Q: The target is a secreted protein, or possibly one domain of it: MQTASALARPAHAQRTVDLEAEMAYWRQAHANGRLGRHGFSDYASLLKMGYDVYLAYPRATEAQLYRVLQESYHHLAPSLAVPWDEARWLVRHAWHHLQQSGRSH

The starting antibody Fv, with each chain numbered sequentially, is: VH: EVQLVQSGAEVKKPGESLKISCKGSGYDFIIYYVGWVRQMPGKGLEWMGIIDPEFSKIRYSPSFQGQVTISADKSITTAYLQWSSLKASDTAMYYCARVNNLLIIDYWGQGTLVTVSS VL: DIVMTQTPLSSPVTLGQPASISCRSSQSLQLVPGLNFLSWLQQRPGQPPRLLIYDASKRASGVPDRFSGSGAGTDFTLKISRVEAEDVGVYYCMQNLKLPITFGGGTKVEIK

Predicted structure:
Amino acid sequence: MQTASALARPAHAQRTVDLEAEMAYWRQAHANGRLGRHGFSDYASLLKMGYDVYLAYPRATEAQLYRVLQESYHHLAPSLAVPWDEARWLVRHAWHHLQQSGRSH
Amino acid sequence: EVQLVQSGAEVKKPGESLKISCKGSGYDFIIYYVGWVRQMPGKGLEWMGIIDPEFSKIRYSPSFQGQVTISADKSITTAYLQWSSLKASDTAMYYCARVNNLLIIDYWGQGTLVTVSS
Amino acid sequence: DIVMTQTPLSSPVTLGQPASISCRSSQSLQLVPGLNFLSWLQQRPGQPPRLLIYDASKRASGVPDRFSGSGAGTDFTLKISRVEAEDVGVYYCMQNLKLPITFGGGTKVEIK
Repeated sequence: MQTASALARPAHAQRTVDLEAEMAYWRQAHANGRLGRHGFSDYASLLKMGYDVYLAYPRATEAQLYRVLQESYHHLAPSLAVPWDEARWLVRHAWHHLQQSGRSH
Repeated sequence: EVQLVQSGAEVKKPGESLKISCKGSGYDFIIYYVGWVRQMPGKGLEWMGIIDPEFSKIRYSPSFQGQVTISADKSITTAYLQWSSLKASDTAMYYCARVNNLLIIDYWGQGTLVTVSS
Repeated sequence: DIVMTQTPLSSPVTLGQPASISCRSSQSLQLVPGLNFLSWLQQRPGQPPRLLIYDASKRASGVPDRFSGSGAGTDFTLKISRVEAEDVGVYYCMQNLKLPITFGGGTKVEIK
């Protein structure tokens, strides 16, 4: 079953991001100890936020994306154990991982 | 196709408990939040709260904190809204909705009418 | 909480004529230039709400182009260029910047 969205998107967002595969990658990275000491649910929430922000604003600058991410972080994950600086670094890596996957190295 | 199918209308008396359901299909249930919205007869829309169904992380509207319980069972792609003791003022239409991390609501359930009267 | 105020409360319109609905928020919904966290919903009689517009001006999938949204910051407008019979219903603005999500009081569009 494919993820569906009612939102209109620009042309490069038509490259369907396989969010299931991205989350599987990070779940394995967490199991291998690569994300840090928090439970996966805290990291997964941040990763989902990061992907939503990235896909919704394909023309935004990185600075604009961080500002949007920070707003989501403050409102949707107030109980996350992960401090903002670590959350920002994690999400940046998720954005880069998505870009690298889309380039088909 | 994306669908949110809610349980049927309920007629209850004050003091009774109630649990209504919202089953999502046509999409990956754990990627999205499920939100709940109340609409009292002849009135507008009121936000109740949101749940991440993957981890059962919940955020209530302050007006509804302690008044209802939101929950989910991801194994059957279903979210729930429940009352331990209904009041007549709980008479309303209740909608579940699909919500992303930007708080955009893009699909709505058909609604569950709850009537609480003596 | 962010307060959303809609005007008018009722908008009787002749078929084929335009309708315009205003929404004002108590706080800016503009996080950065060009990103405004405002949505418009349509609720036809007896039906659930439906997403029409997000990000102040972007039409949701399947929404006819006679619906357009505009505005920024605290002042937003939904326009229907030529009202059709199926456009009868109540229209709500909502802010999606902060929890709790808050809605305008609604504007009833009806054919006169």

A: All structures and outcomes here come from computed models of the complex, and none is measured.

Q: What does K to N at light-chain position 98 do?

A: It comes out far behind the starting design in the prediction. This CDR-L3 lysine rests against target H75, and with asparagine the model finds no reliable placement for the antibody. The lysine's reach or positive charge may be needed here, and it stays.

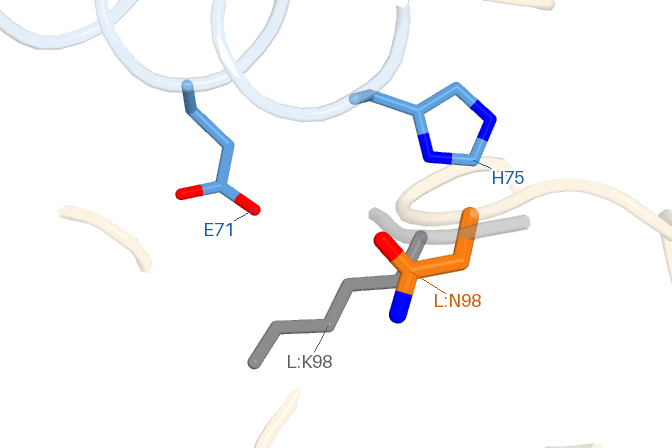
Light-chain K to N at position 98 is shown with target E71 and H75, with the old side chain gray, the new one orange and target residues blue. Each close-up shows one of several predicted models, with close polar atoms joined by dashes; the discussion ignores those that don't recur across predictions.

Q: And I to L at heavy-chain position 31?

A: Predicted binding is improved, making this the best design so far. In CDR-H1, isoleucine touches target L19, while leucine keeps that contact and also reaches target K48. Moving the branch farther from the backbone probably fits the same nonpolar bulk better between these two helical residues.

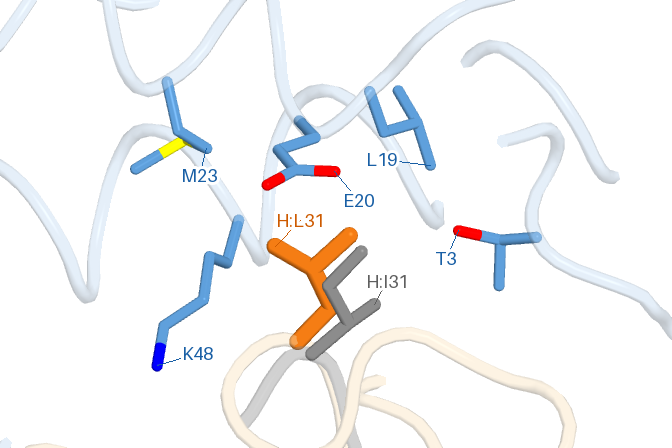
Heavy-chain I to L at position 31 is shown with target T3, L19, E20, M23 and K48.

Q: How does Y to E at heavy-chain position 33 fare?

A: The variant is expected to be a much weaker binder and is dropped. The CDR-H1 tyrosine lies against target L76, whereas glutamate leaves the complex uncertain. A charged carboxylate is presumably a poor substitute for an aromatic ring beside leucine.

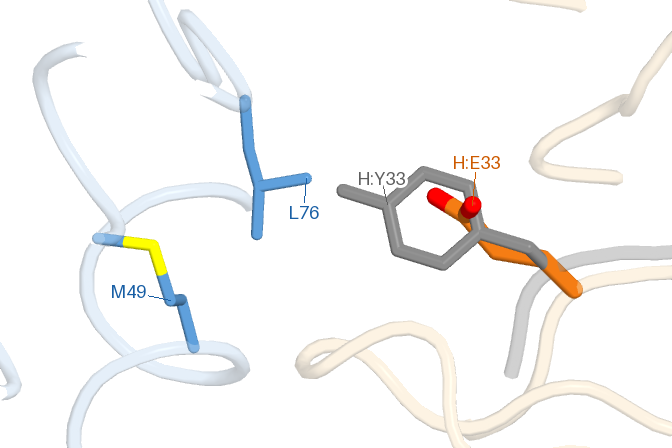
Heavy-chain Y to E at position 33 appears beside target M49 and L76.

Q: What about N to P at heavy-chain position 100?

A: Predicted binding is sharply reduced, so asparagine stays. This CDR-H3 residue only grazes target D52, yet proline yields no dependable binding arrangement. So slight a contact hardly explains the loss. Proline may instead distort the loop by restricting its backbone.

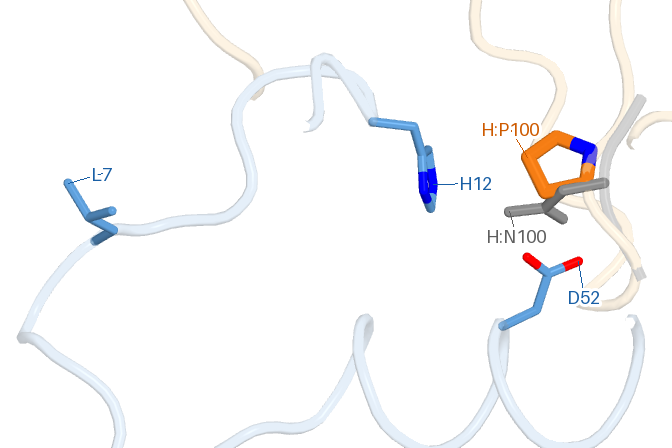
Heavy-chain N to P at position 100 is drawn with target L7, H12 and D52.

Q: What happens with K to Y at light-chain position 98?

A: By the model, it is far less likely to bind than the best design so far. As with asparagine, replacing the lysine that meets target H75 leaves no trustworthy complex. Neither a small amide nor a large ring substitutes, which suggests a need for a flexible, positively charged side chain.

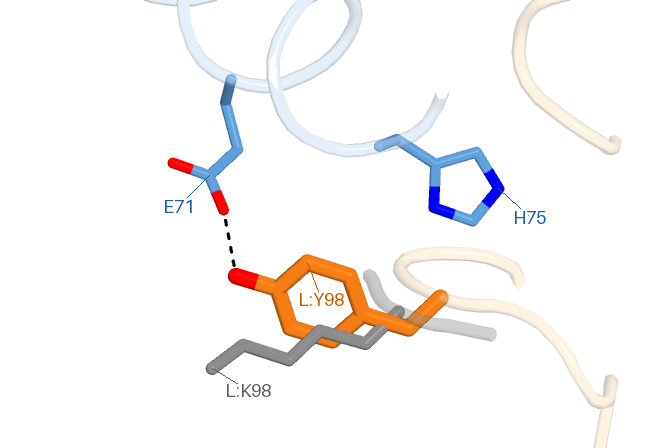
Light-chain K to Y at position 98 is shown with target E71 and H75.

Q: And L to Y at light-chain position 97?

A: That is far inferior by the score, and leucine is retained. It sits in CDR-L3 against target E71, and the model cannot settle on a docking with tyrosine there. The larger, rigid ring may not fit against this target helix.

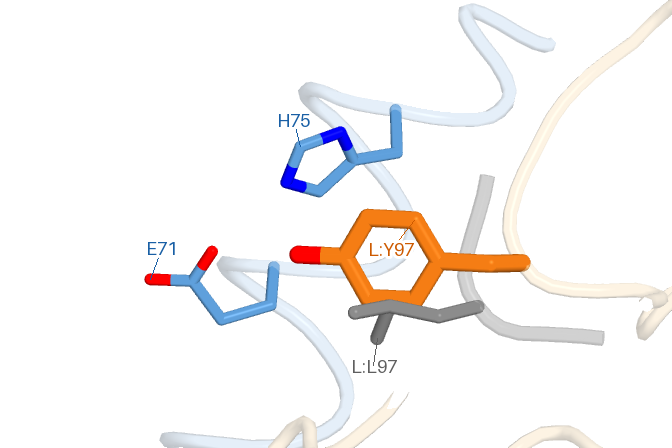
Light-chain L to Y at position 97 appears with target E71 and H75.

Q: What does V to D at light-chain position 32 give?

A: Predicted binding is essentially unchanged, so valine stays. Both residues pack against target R67 from CDR-L1, and aspartate adds a salt bridge to it. Among other shifts, heavy-chain K57 gains a hydrogen bond to target S41, while heavy-chain N101 loses one to target S72. Such trades, or the cost of stripping water from the charges, may cancel the bridge's benefit.

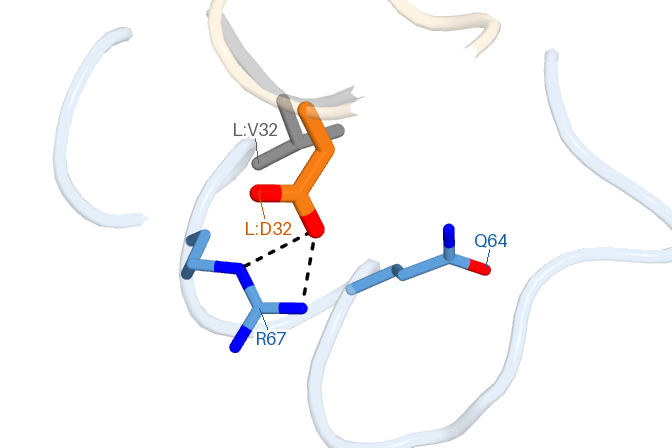
Light-chain V to D at position 32 is drawn beside target Q64 and R67.

Q: How about D to R at light-chain position 55?

A: It comes out behind in the prediction and is not kept. The CDR-L2 aspartate only brushes target Y57, while arginine lies against it and hydrogen-bonds to the backbone of target A56. These added contacts do not explain the decline, though the extra bulk or reversed charge might.

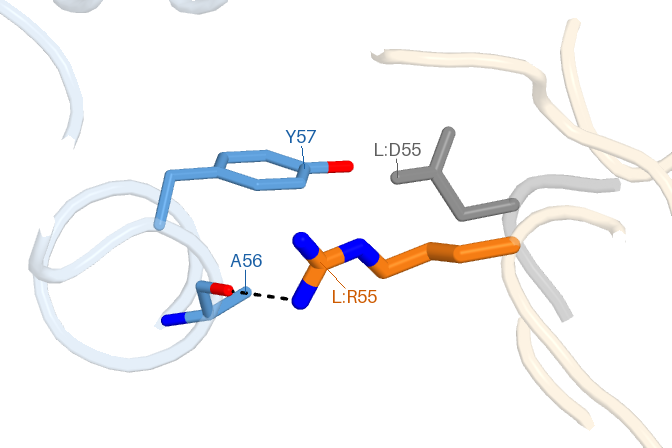
Light-chain D to R at position 55 is shown with target A56 and Y57.

Q: What comes of Y to L at heavy-chain position 32?

A: The two are about level by the score, and tyrosine remains. In the best design so far, this CDR-H1 tyrosine has no consistent target contact. Leucine touches target T3, near the start of the chain, but that apparently adds little.

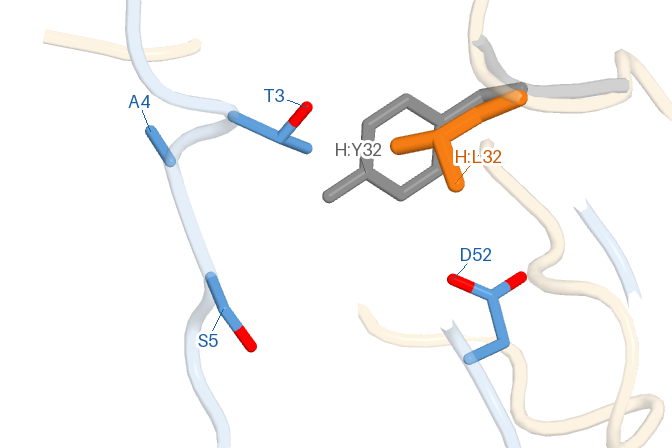
Heavy-chain Y to L at position 32 appears with target T3, A4, S5 and D52.

Q: And L to T at heavy-chain position 31?

A: A much weaker binder is expected, so leucine stays. It spans target L19 and K48, whereas threonine gives no reliable complex. Taken with the isoleucine result, this suggests that the site needs nonpolar reach, which the shorter, more polar threonine lacks.

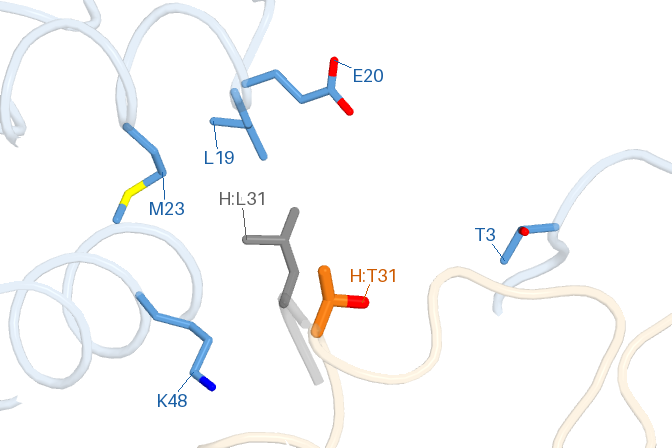
Heavy-chain L to T at position 31 is drawn with target T3, L19, E20, M23 and K48.

Q: How does the trial of L to I at light-chain position 35 go?

A: It comes out ahead in the prediction and is carried forward. Leucine in this CDR-L1 position contacts target Y57, and isoleucine contacts both Y57 and V68. Its different branching seems to suit the hydrophobic surface formed by that loop tyrosine and helical valine.

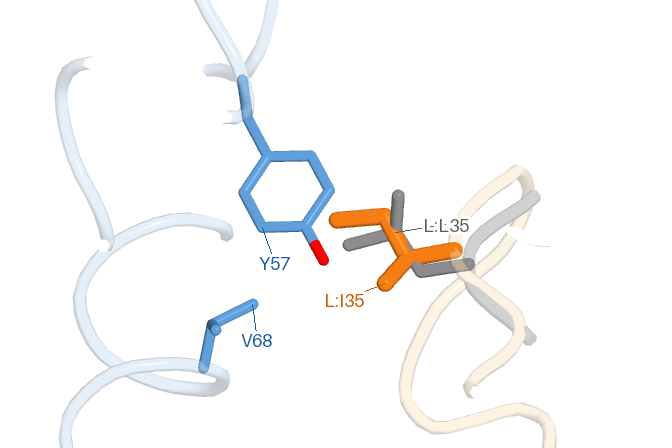
Light-chain L to I at position 35 is shown beside target Y57 and V68.

Q: What about D to S at heavy-chain position 28?

A: Predicted binding is greatly improved, and this becomes the best design so far. The CDR-H1 aspartate holds a negative charge close to target E20, which is also negative. Serine still touches E20 and forms a hydrogen bond with it, plausibly turning repulsion into attraction. CDR-H3 contacts shift too: heavy-chain N101, L102 and L103 pick up target K48, D52 and H75 respectively, while contacts with target S72 and L76 are lost.

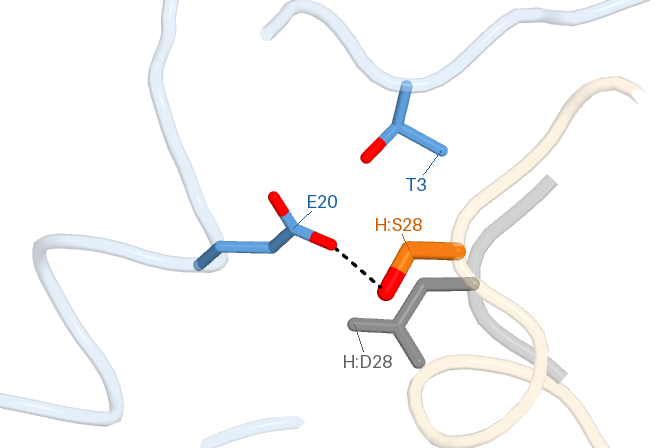
Heavy-chain D to S at position 28 appears with target T3 and E20.

Q: What does I to K at light-chain position 35 do?

A: The design becomes far less likely to bind, by the model, so isoleucine is kept. Lysine still meets target Y57 but loses V68. Leucine also lacks that contact, so the size of the drop may reflect the added cost of putting a charge on a hydrophobic patch.

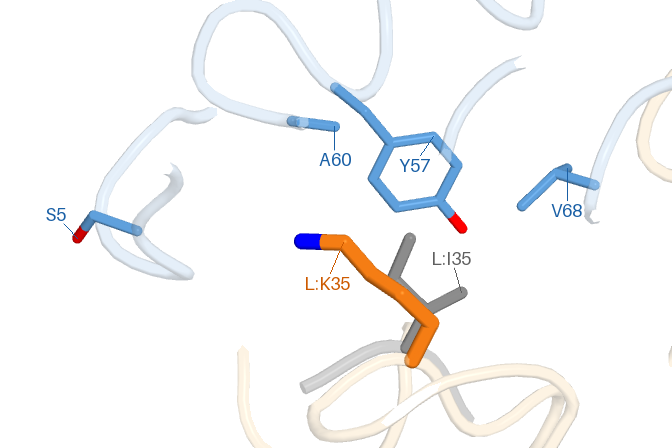
Light-chain I to K at position 35 is drawn with target S5, Y57, A60 and V68.

Q: And I to F at heavy-chain position 105?

A: It makes no real difference to predicted binding and is not adopted. Neither residue holds a contact with the target from this CDR-H3 position. Other contacts are exchanged without apparent benefit, including a move of heavy-chain L103 from target H75 to L76.

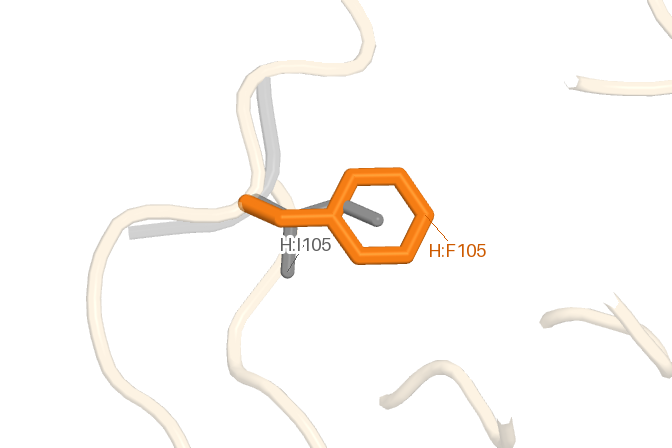
Heavy-chain I to F at position 105 is shown with no target residue close enough to draw.

Q: How does F to K at light-chain position 37 fare?

A: It is superior by the score and joins the best design so far. The CDR-L1 phenylalanine only skims target Y57 and V68, and lysine only skims Y57, so direct contacts do not explain the gain. The effect may be indirect. Light-chain V32 gains target V68, heavy-chain L103 gains target L76, and heavy-chain R59 moves its hydrogen bond from the backbone of target H75 to that of L76. Heavy-chain Y32 meanwhile lets go of target T3 and A4.

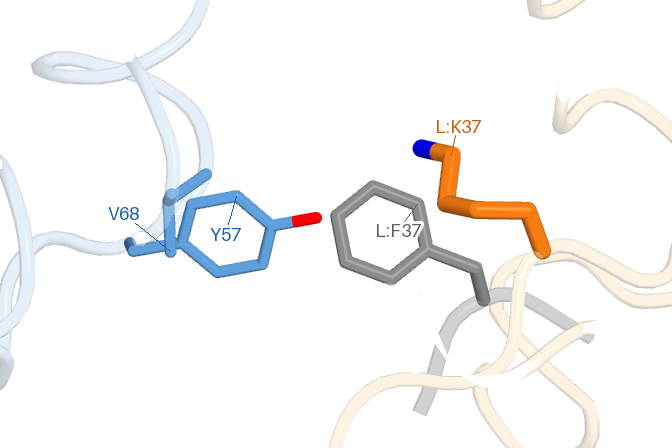
Light-chain F to K at position 37 appears beside target Y57 and V68.

Q: What happens with N to P at heavy-chain position 101?

A: Predicted binding is reduced, and asparagine stays. It nestles against target K48, M49 and D52 from CDR-H3, hydrogen-bonding to D52 through both side chain and backbone. Proline keeps the packing but can donate neither bond, which probably accounts for the decline. Heavy-chain R59 also loses its bond to the backbone of target L76.

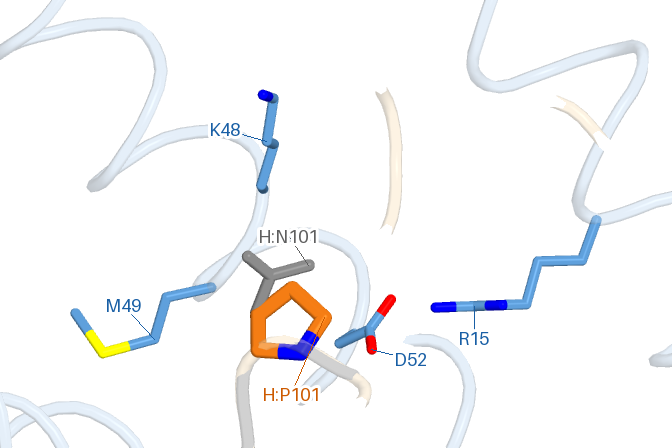
Heavy-chain N to P at position 101 is drawn with target R15, K48, M49 and D52.

Q: What about Y to H at heavy-chain position 32?

A: It roughly ties in the prediction, so tyrosine is retained. Neither ring keeps a lasting hold on the target. Together with the leucine trial, this suggests that the position contributes little to the interface.

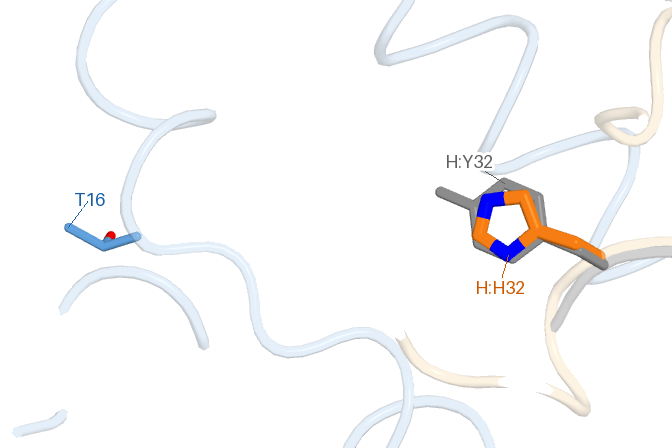
Heavy-chain Y to H at position 32 is shown with target T16.

Q: And K to N at light-chain position 58?

A: Predicted binding is about the same, and lysine stays. From CDR-L2 it makes only glancing contact with target A56 and Y57, and asparagine makes none that persists. There seems to be little to lose at this edge of the site.

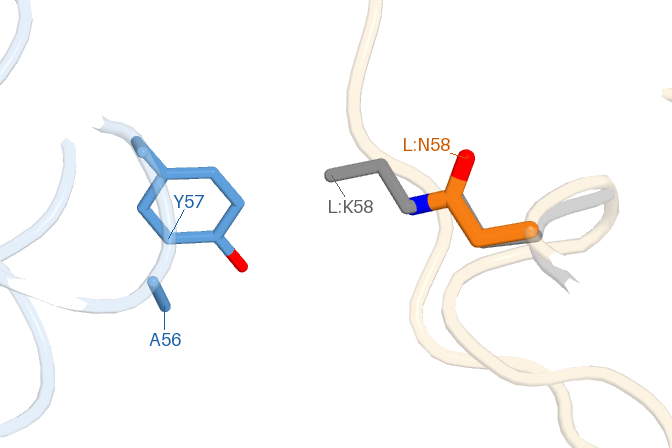
Light-chain K to N at position 58 appears with target A56 and Y57.

Q: Which design is best overall?

A: It combines heavy-chain D to S at position 28 and I to L at position 31 with light-chain L to I at position 35 and F to K at position 37. It is expected to be a much stronger binder than the start, and its interface is modelled with confidence. Its sequence is: VH: EVQLVQSGAEVKKPGESLKISCKGSGYSFILYYVGWVRQMPGKGLEWMGIIDPEFSKIRYSPSFQGQVTISADKSITTAYLQWSSLKASDTAMYYCARVNNLLIIDYWGQGTLVTVSS VL: DIVMTQTPLSSPVTLGQPASISCRSSQSLQLVPGINKLSWLQQRPGQPPRLLIYDASKRASGVPDRFSGSGAGTDFTLKISRVEAEDVGVYYCMQNLKLPITFGGGTKVEIK

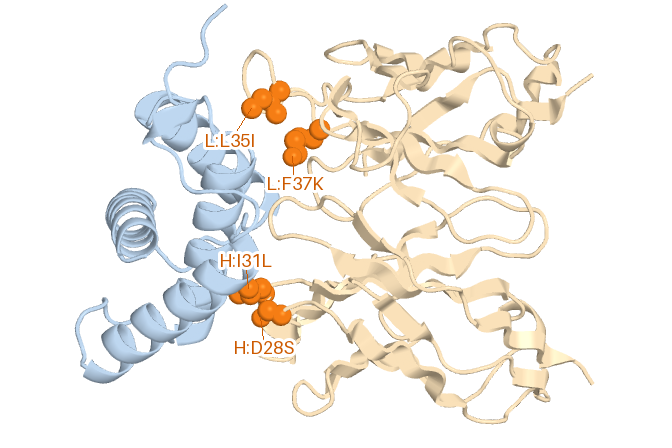
The whole final complex shows the target in pale blue, the binder in pale orange and the side chains that differ from the start as orange spheres.

Q: What does this target want from a binder?

A: The predictions favor closely fitted nonpolar side chains on a mostly helical surface. These are leucine at heavy-chain 31 against target L19 and K48, isoleucine at light-chain 35 against target Y57, and leucine at light-chain 97, which ends up beside target H75. They also favor lysine at light-chain 98 and 37, and keeping tyrosine at heavy-chain 33.

Opposite the acidic target residues E20 and D52, they favor neutral hydrogen-bond donors: serine at heavy-chain 28 and asparagine at heavy-chain 101, respectively. CDR-H2 supplies the modelled salt bridges, although no trial tests them. Heavy-chain D52 and E54 pair with target K48, E54 also with target R27, and heavy-chain K57 with target D42.

The predictions argue against a negative charge beside target E20, glutamate at heavy-chain 33, threonine at heavy-chain 31 and proline at heavy-chain 100 or 101. On the light chain, they disfavor lysine at 35, arginine at 55, tyrosine at 97 and either asparagine or tyrosine at 98. An extra contact alone does not ensure better predicted binding, and the largest gain comes where a hydrogen bond replaces a clash of like charges.